Engineer: A leucine on a helix sits at the heart of this site, ringed by binder side chains. The target is a type II toxin-antitoxin system RelE/ParE family toxin from Micrococcales, and the binder is a nanobody.

The target sequence is MTSRRADHDIESAVDHYLDEGAHAAALDFVDAIDDARSLISAHPTLGSARFAVETGIDGLRSLALRRFPFVVLYTDDTDAMRVHRVLHTSRDLPVEFSGA

The starting nanobody is QLQLVESGGGLVQPGGSLRLSCAASGFTFSKSSMAWVRQPHGKGLEYIAQIIRDKGKKYYSDSVKGRFTISRDNAKNTLYLQMNSLKPEDTAMYYCAKSDGGGVGSKLYKGQGTQVTVSS

Structure prediction before any mutation:
């Protein structure tokens, strides 16, 4: 399950690659996101809990996206595995997540 | 050798339907995500639909969502695009495409395309 904010993050990344003329990267980014969603559904504890301490958000985990400089921020909620953000690794992730 | 061959394009009236096909060879089709992209005359490539491997999720651009359906037949190594409620704005060269999965530095593979023209 992806939040509205995460969907916007994904769309922005795809649009960025398209605007740069990197059409293949845009297509592969969608694949990489789908692979990450499948992986965290099968293995909820795979991602790092490092940012839970820094953000103060219990259960927050981060998984580096394969082949792209992004991280997937998610929680294992009681009703669903929920992706909250997909952020570029060059950003200060605790600040970006906490302060938006 | 990797080959993608599109067919099924043509001239159709607004509101009409067409079904595009893409015959794929030279790679393991069932393990590859496939996409349709289009290029209106004099413009850049537009992403329109993608189907993730192994009966995976389908993605659509907002411009075609609800009107177009991407599908695949892994036994026939064929990708499809069902286009309904066609508009003049859908006029473009349509390409079957895939990424090589190289991340930021990925290479695009696409066929020669099939022309779709929506006109009164």
């Amino acid at each position: 399950m992806t939040s509205r904010r995460a969907d916007h993050d994904i769309e922005s990344a795809v649009d960025h690659y398209l605007d740069e003329g990197a059409h293949a990267a845009a297509l592969d980014f969608v694949d990489a996101i789908d692979d990450a969603r499948s992986l965290i559904s099968a293995h909820p504890t795979l991602g790092s809990a490092r940012f839970a301490v820094e953000t103060g958000i219990d259960g927050l985990r981060s998984l580096a996206l394969r082949r792209f400089p992004f991280v997937v921020l998610y929680t294992d909620d009681t009703d669903a595995m929920r992706v909250h953000r997909v952020l570029h690794t060059s950003r200060d992730l605790p600040v970006e997540f906490s302060g938006a | 050798q990797l080959q993608l061959v599109e067919s099924g394009g043509g001239l159709v009236q607004p509101g009409g339907s067409l079904r595009l096909s893409c015959a794929a060879s030279g790679f393991t089709f069932s393990k590859s995500s496939m996409a349709w992209v289009r290029q209106p005359h004099g413009k850049g490539l537009e992403y329109i639909a993608q189907i993730i491997r192994d009966k995976g999720k389908k993605y659509y651009s907002d411009s075609v969502k609800g009107r177009f359906t991407i599908s695949r037949d892994n036994a026939k190594n064929t990708l499809y695009l069902q286009m309904n409620s066609l508009k003049p704005e859908d006029t473009a060269m349509y390409y079957c495409a895939k990424s090589d999965g190289g991340g930021v530095g990925s290479k695009l593979y696409k066929g020669q395309g099939t022309q779709v023209t929506v006109s009164s």

Analyst: That is target L27, which meets binder A35, Y47 and Q50. Numbering runs sequentially along each chain, with no antibody scheme. Every structure and binding effect here is computed, not measured.

Engineer: Binder I52 rests against target D31 and D34. How does I52S affect the thermodynamic favourability of binding?

Analyst: It is predicted to go up, so this mutant becomes the parent sequence. Serine only grazes target V30 and D34, while binder R53 now lies against D34 and the binder S33 backbone hydrogen-bonds to D31. Removing hydrophobic bulk probably lets the neighbours settle onto this acidic patch.

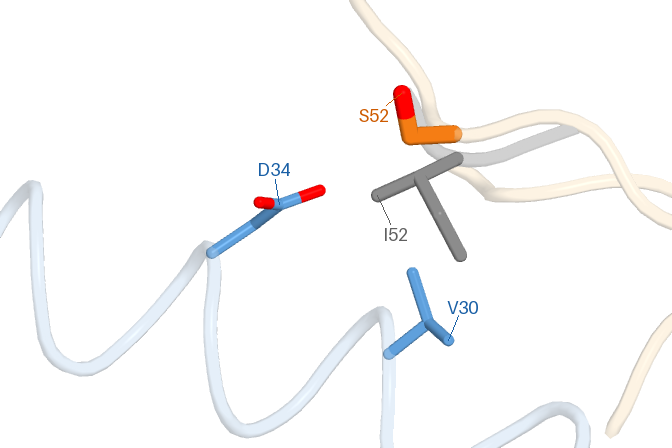
I52S beside target V30 and D34, with the old binder overlaid on the new pose, the old side chain gray, the new orange and target residues blue. These views use one predicted model apiece and draw its polar contacts as dashes; some don't hold up in repeat predictions, and the text doesn't count them.

Engineer: Binder S106 touches target A24. After S106Y, does the nanobody bind more or less avidly?

Analyst: Far less avidly, the prediction suggests. No reliable pose emerges, so contacts cannot explain it, though the ring may simply be too large.

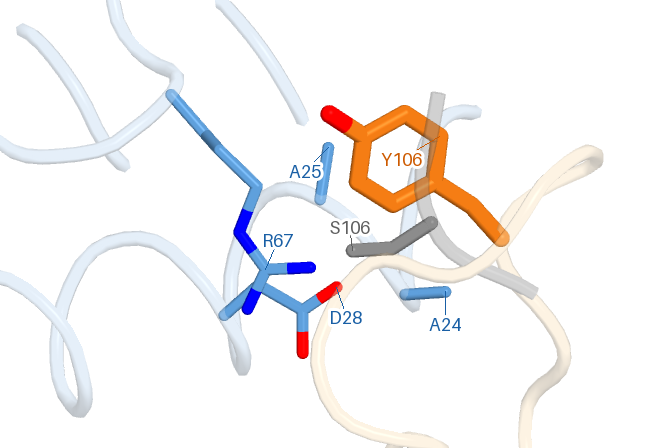
S106Y with target A24, A25, D28 and R67.

Engineer: The backbone of binder G101 hydrogen-bonds to target R67. Judge G101E: does binding drop?

Analyst: Yes, predicted binding drops sharply. The bond goes, and glutamate merely brushes target D28 and R67. This loop position may need glycine's flexibility, and an acid near D28 may add repulsion.

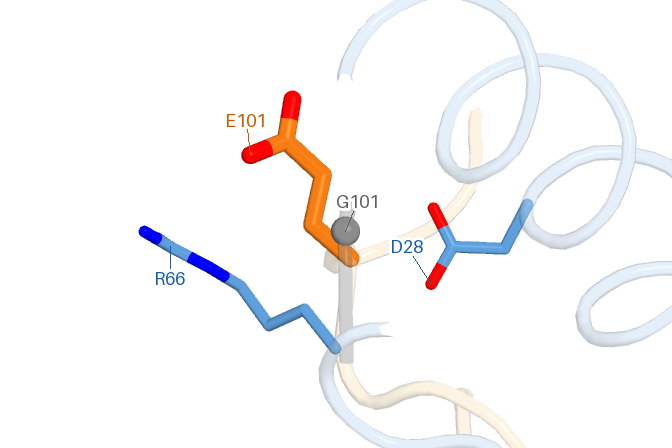
G101E with target D28 and R66.

Engineer: Binder K57 forms a salt bridge with target D7. Is binding stronger or weaker with K57F?

Analyst: Stronger, as modelled, and K57F joins I52S in the parent sequence. The ring lies across target I10, E11, V14 and V30. Covering this largely hydrophobic surface probably repays the loss of the salt bridge.

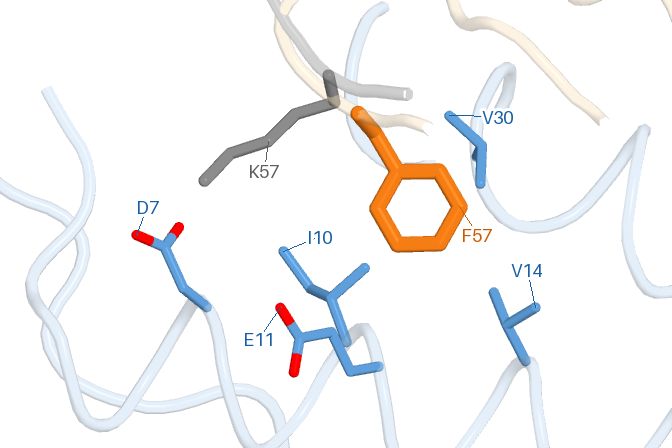
K57F with target D7, I10, E11, V14 and V30.

Engineer: Binder V104 leans on target F68. What does V104P do to the favourability of binding?

Analyst: It goes down in the prediction. Proline still meets F68, so the contacts leave this unexplained; its rigid backbone may suit the loop poorly.

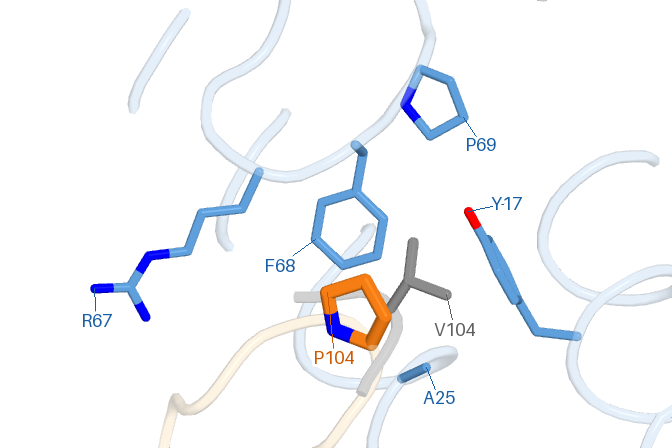
V104P with target Y17, A25, R67, F68 and P69.

Engineer: Binder L108 sits against target H23 and A24. Is binding more or less avid after L108Y?

Analyst: Less avid, by the computation. Tyrosine keeps both contacts and also reaches target L27, so more contact is no guarantee of improvement. Perhaps the larger, stiffer side chain fits less comfortably.

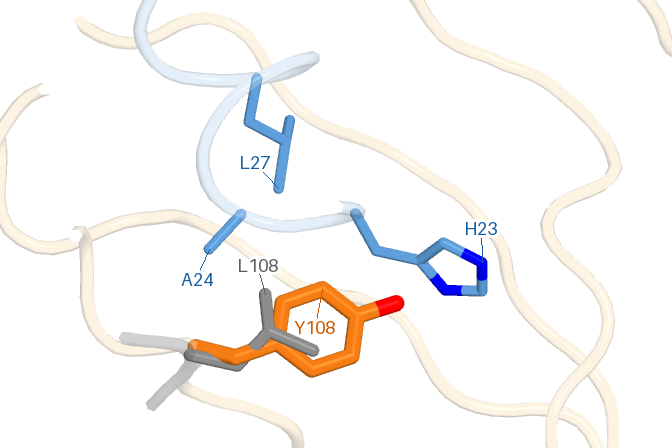
L108Y with target H23, A24 and L27.

Engineer: Back at binder S106, which touches target A24, does binding drop with S106D?

Analyst: No, predicted binding holds steady, and the parent sequence keeps serine. Aspartate approaches the like charge of target D28, while binder S99 trades its hydrogen bond to the A24 backbone for one to D28. Local rearrangement may accommodate a small residue here.

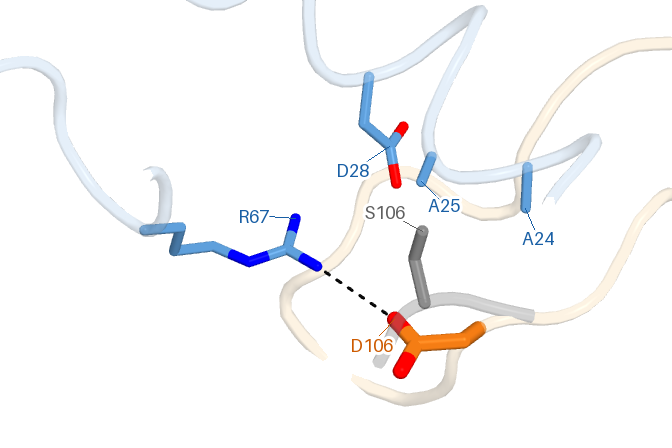
S106D with target A24, A25, D28 and R67.

Engineer: Binder Y59 contacts target L18. Pick the word for binding with Y59F: stronger or weaker?

Analyst: Neither; it is modelled as about equal, and tyrosine stays. Phenylalanine also contacts L18, suggesting that the hydroxyl contributes little.

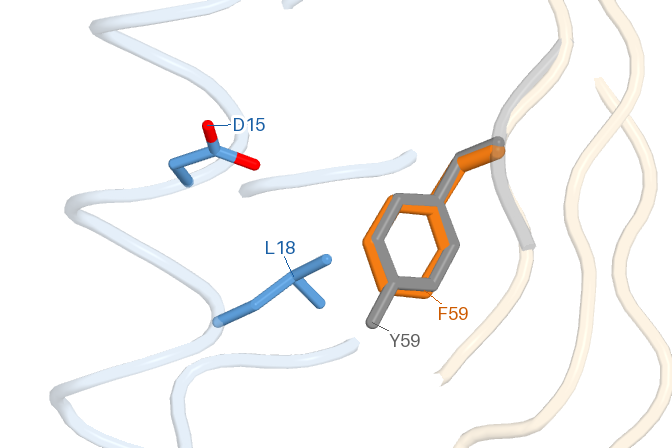
Y59F with target D15 and L18.

Engineer: Binder F57 covers target I10, E11, V14 and V30. How does F57N affect the favourability of binding?

Analyst: It is expected to fall. Asparagine finds no lasting contact with the target, probably being too short and polar to cover that patch.

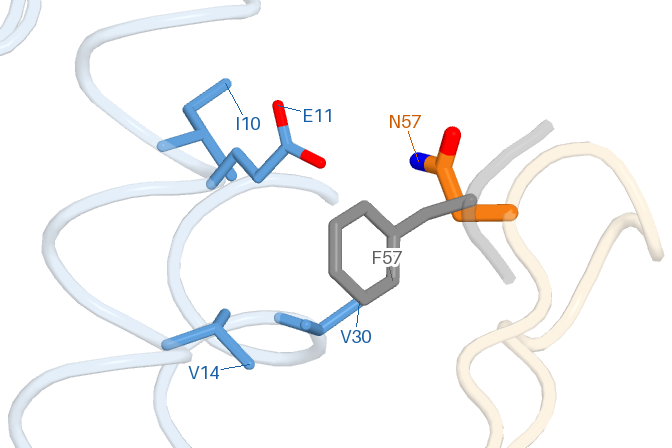
F57N with target I10, E11, V14 and V30.

Engineer: Binder S52 lightly touches target V30 and D34. Does the S52V mutant bind more or less avidly?

Analyst: Much less avidly, according to the prediction. Valine presses on D34, and hydrogen bonds vanish between the binder S33 backbone and target D31, and between binder Q50 and the target A26 backbone. Like the original isoleucine, valine is branched and hydrophobic, which seems to disturb the fit beside these acids.

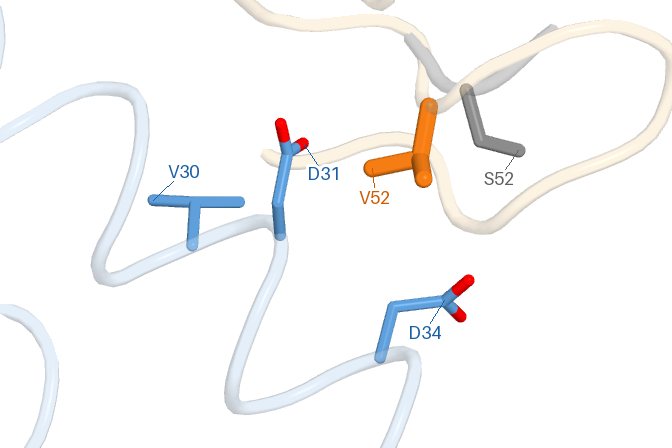
S52V with target V30 and D34, the old binder overlaid on the new pose.

Engineer: Binder A35 nestles against target L27. Judge A35Y: does binding drop?

Analyst: Yes, computed binding drops steeply. Tyrosine still touches L27, but binder S33 exchanges its packing there for a hydrogen bond to that residue's backbone. The ring probably crowds the space that receives the leucine.

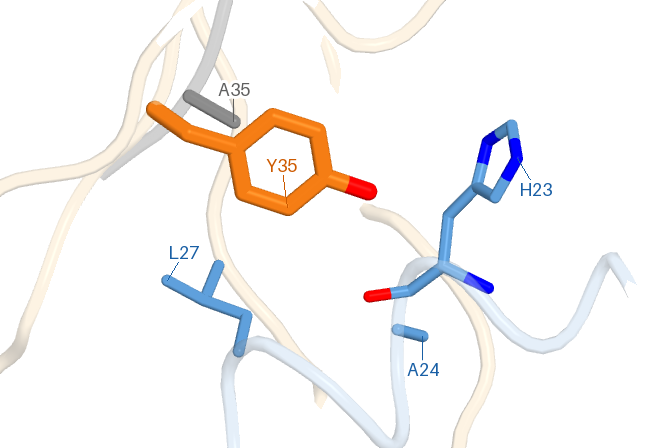
A35Y with target H23, A24 and L27.

Engineer: The backbone of binder G103 hydrogen-bonds to target D28. Is binding stronger or weaker with G103I?

Analyst: Neither, in the prediction, so the mutation is not kept. Isoleucine loses that bond and just skims target R67. New hydrogen bonds from binder Y59 to target D15 and from binder S99 to D28 may compensate.

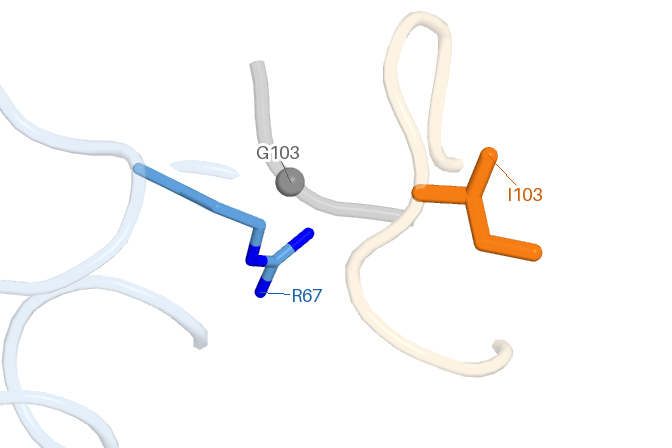
G103I with target R67, the old binder overlaid on the new pose.

Engineer: Binder Q50 lies against target L27 and hydrogen-bonds to the target A26 backbone. What happens to the favourability of binding with Q50I?

Analyst: It is computed to go down. Isoleucine keeps the L27 contact, but its side chain cannot hydrogen-bond, and binder R53 loses its salt bridge to target D31. Glutamine's amide probably helps to position the target helix.

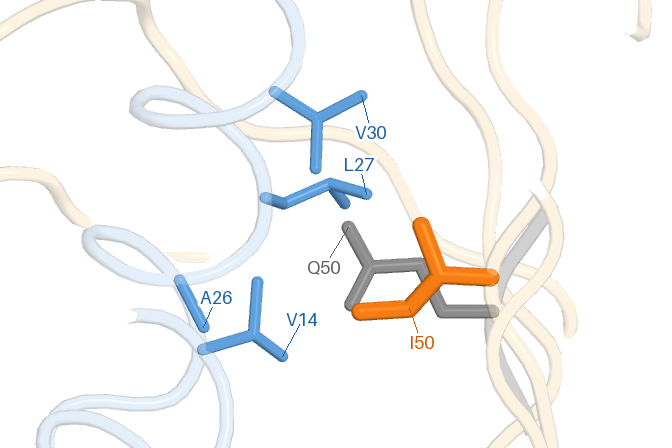
Q50I with target V14, A26, L27 and V30.

Engineer: Binder K107 scarcely reaches target A24. After K107R, is binding more or less avid?

Analyst: Apparently neither; predicted binding looks unchanged, and lysine stays. Arginine makes the same faint contact, so this position seems peripheral.

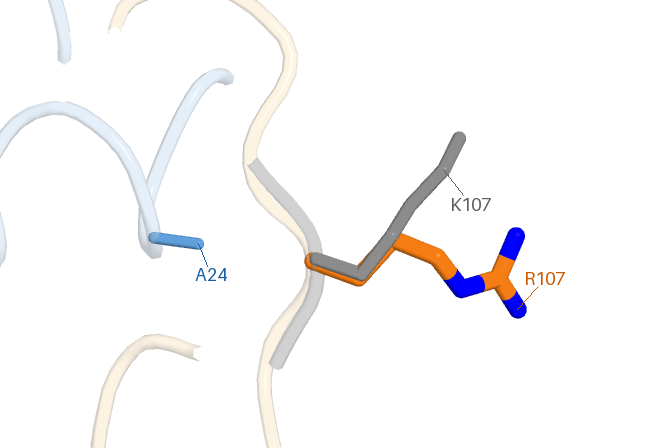
K107R with target A24.

Engineer: Binder G102 grazes target D28 and R67. Does binding drop with G102N?

Analyst: No, it holds steady in the model, and glycine is retained. Asparagine grazes the same pair, while binder V104 gains contact with target Y17. There appears to be room for a modest side chain, but little to gain.

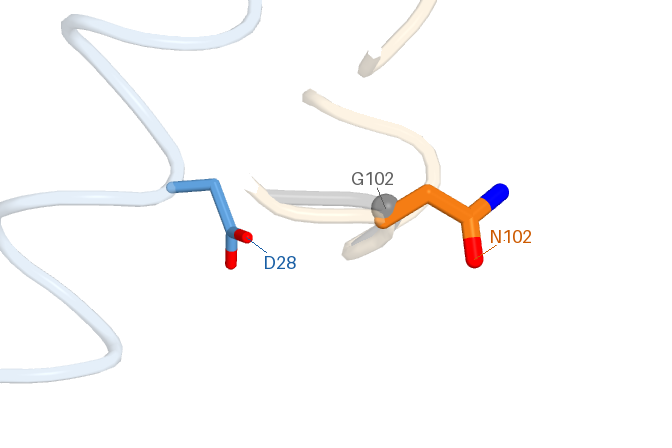
G102N with target D28.

Engineer: Take binder Q50 again, with its target L27 contact and its bond to the A26 backbone. Is binding stronger or weaker with Q50Y?

Analyst: Far weaker, as predicted. Tyrosine touches target L18 as well as L27, but the backbone bond is gone. As with isoleucine, losing the amide is a likely cost, perhaps compounded here by bulk.

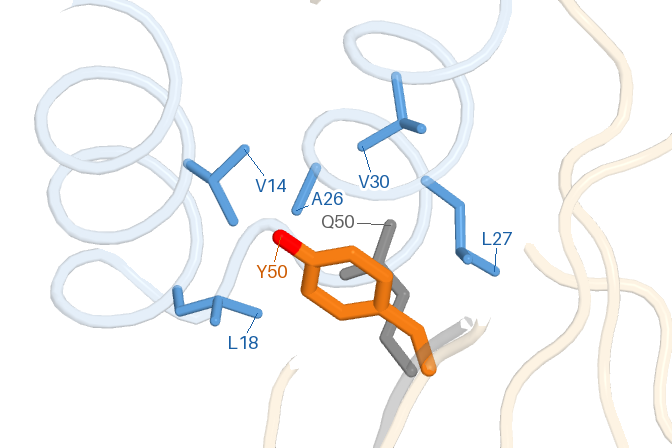
Q50Y with target V14, L18, A26, L27 and V30.

Engineer: Binder Y59 rests on target L18. How does Y59I affect the favourability of binding?

Analyst: It is essentially unaffected in the prediction, so the parent sequence stands. Isoleucine meets target V14 instead, suggesting that one hydrophobic contact can replace another here.

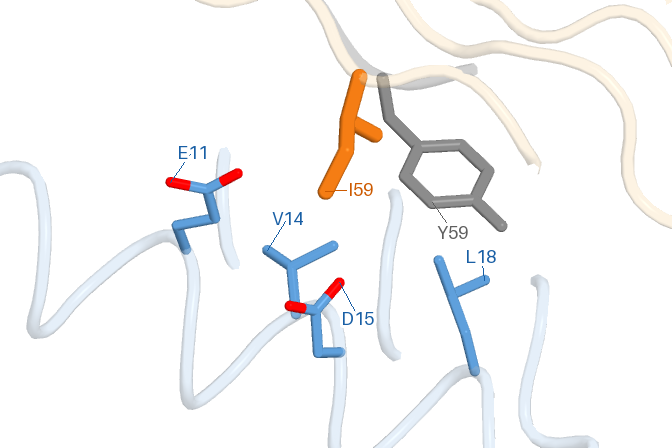
Y59I with target E11, V14, D15 and L18.

Engineer: Which design comes out best overall?

Analyst: I52S/K57F, which is predicted to bind far better than the starting nanobody and has a confidently modelled interface.

Its sequence is QLQLVESGGGLVQPGGSLRLSCAASGFTFSKSSMAWVRQPHGKGLEYIAQISRDKGFKYYSDSVKGRFTISRDNAKNTLYLQMNSLKPEDTAMYYCAKSDGGGVGSKLYKGQGTQVTVSS

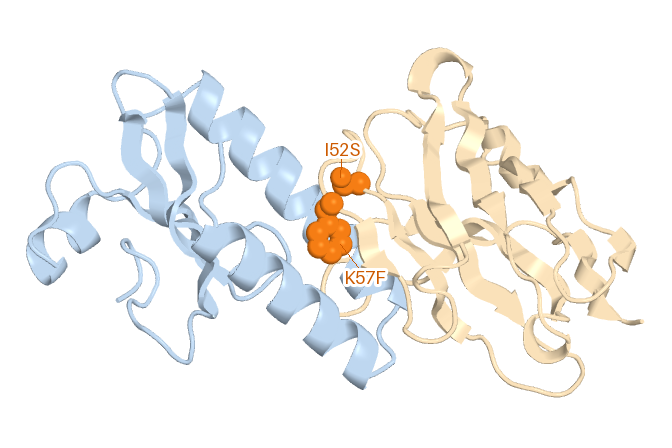
The final complex, with the target pale blue, the binder pale orange and the side chains changed by I52S/K57F as orange spheres.

Engineer: What does this target want from a binder?

Analyst: The predictions favour hydrophobic cover for target I10, V14 and V30, which phenylalanine at binder position 57 supplies better than lysine or asparagine. Around target L27, they favour a small residue at binder 35 and glutamine at 50, which combines packing with a hydrogen bond to the target backbone. Beside target D31, D34 and D35, they favour a small, polar serine at binder 52, with binder R53 forming salt bridges to all three acids.

In the nanobody's long loop, they favour keeping G101, V104 and L108, although each is compared with only one alternative. Binder positions 59, 102, 103 and 107 tolerate the mutations tried, without benefit, as 106 does aspartate. The changes to avoid on the binder are branched hydrophobic residues at 52, loss of the amide at 50, glutamate at 101, proline at 104, and bulky tyrosine at 35, 50, 106 or 108.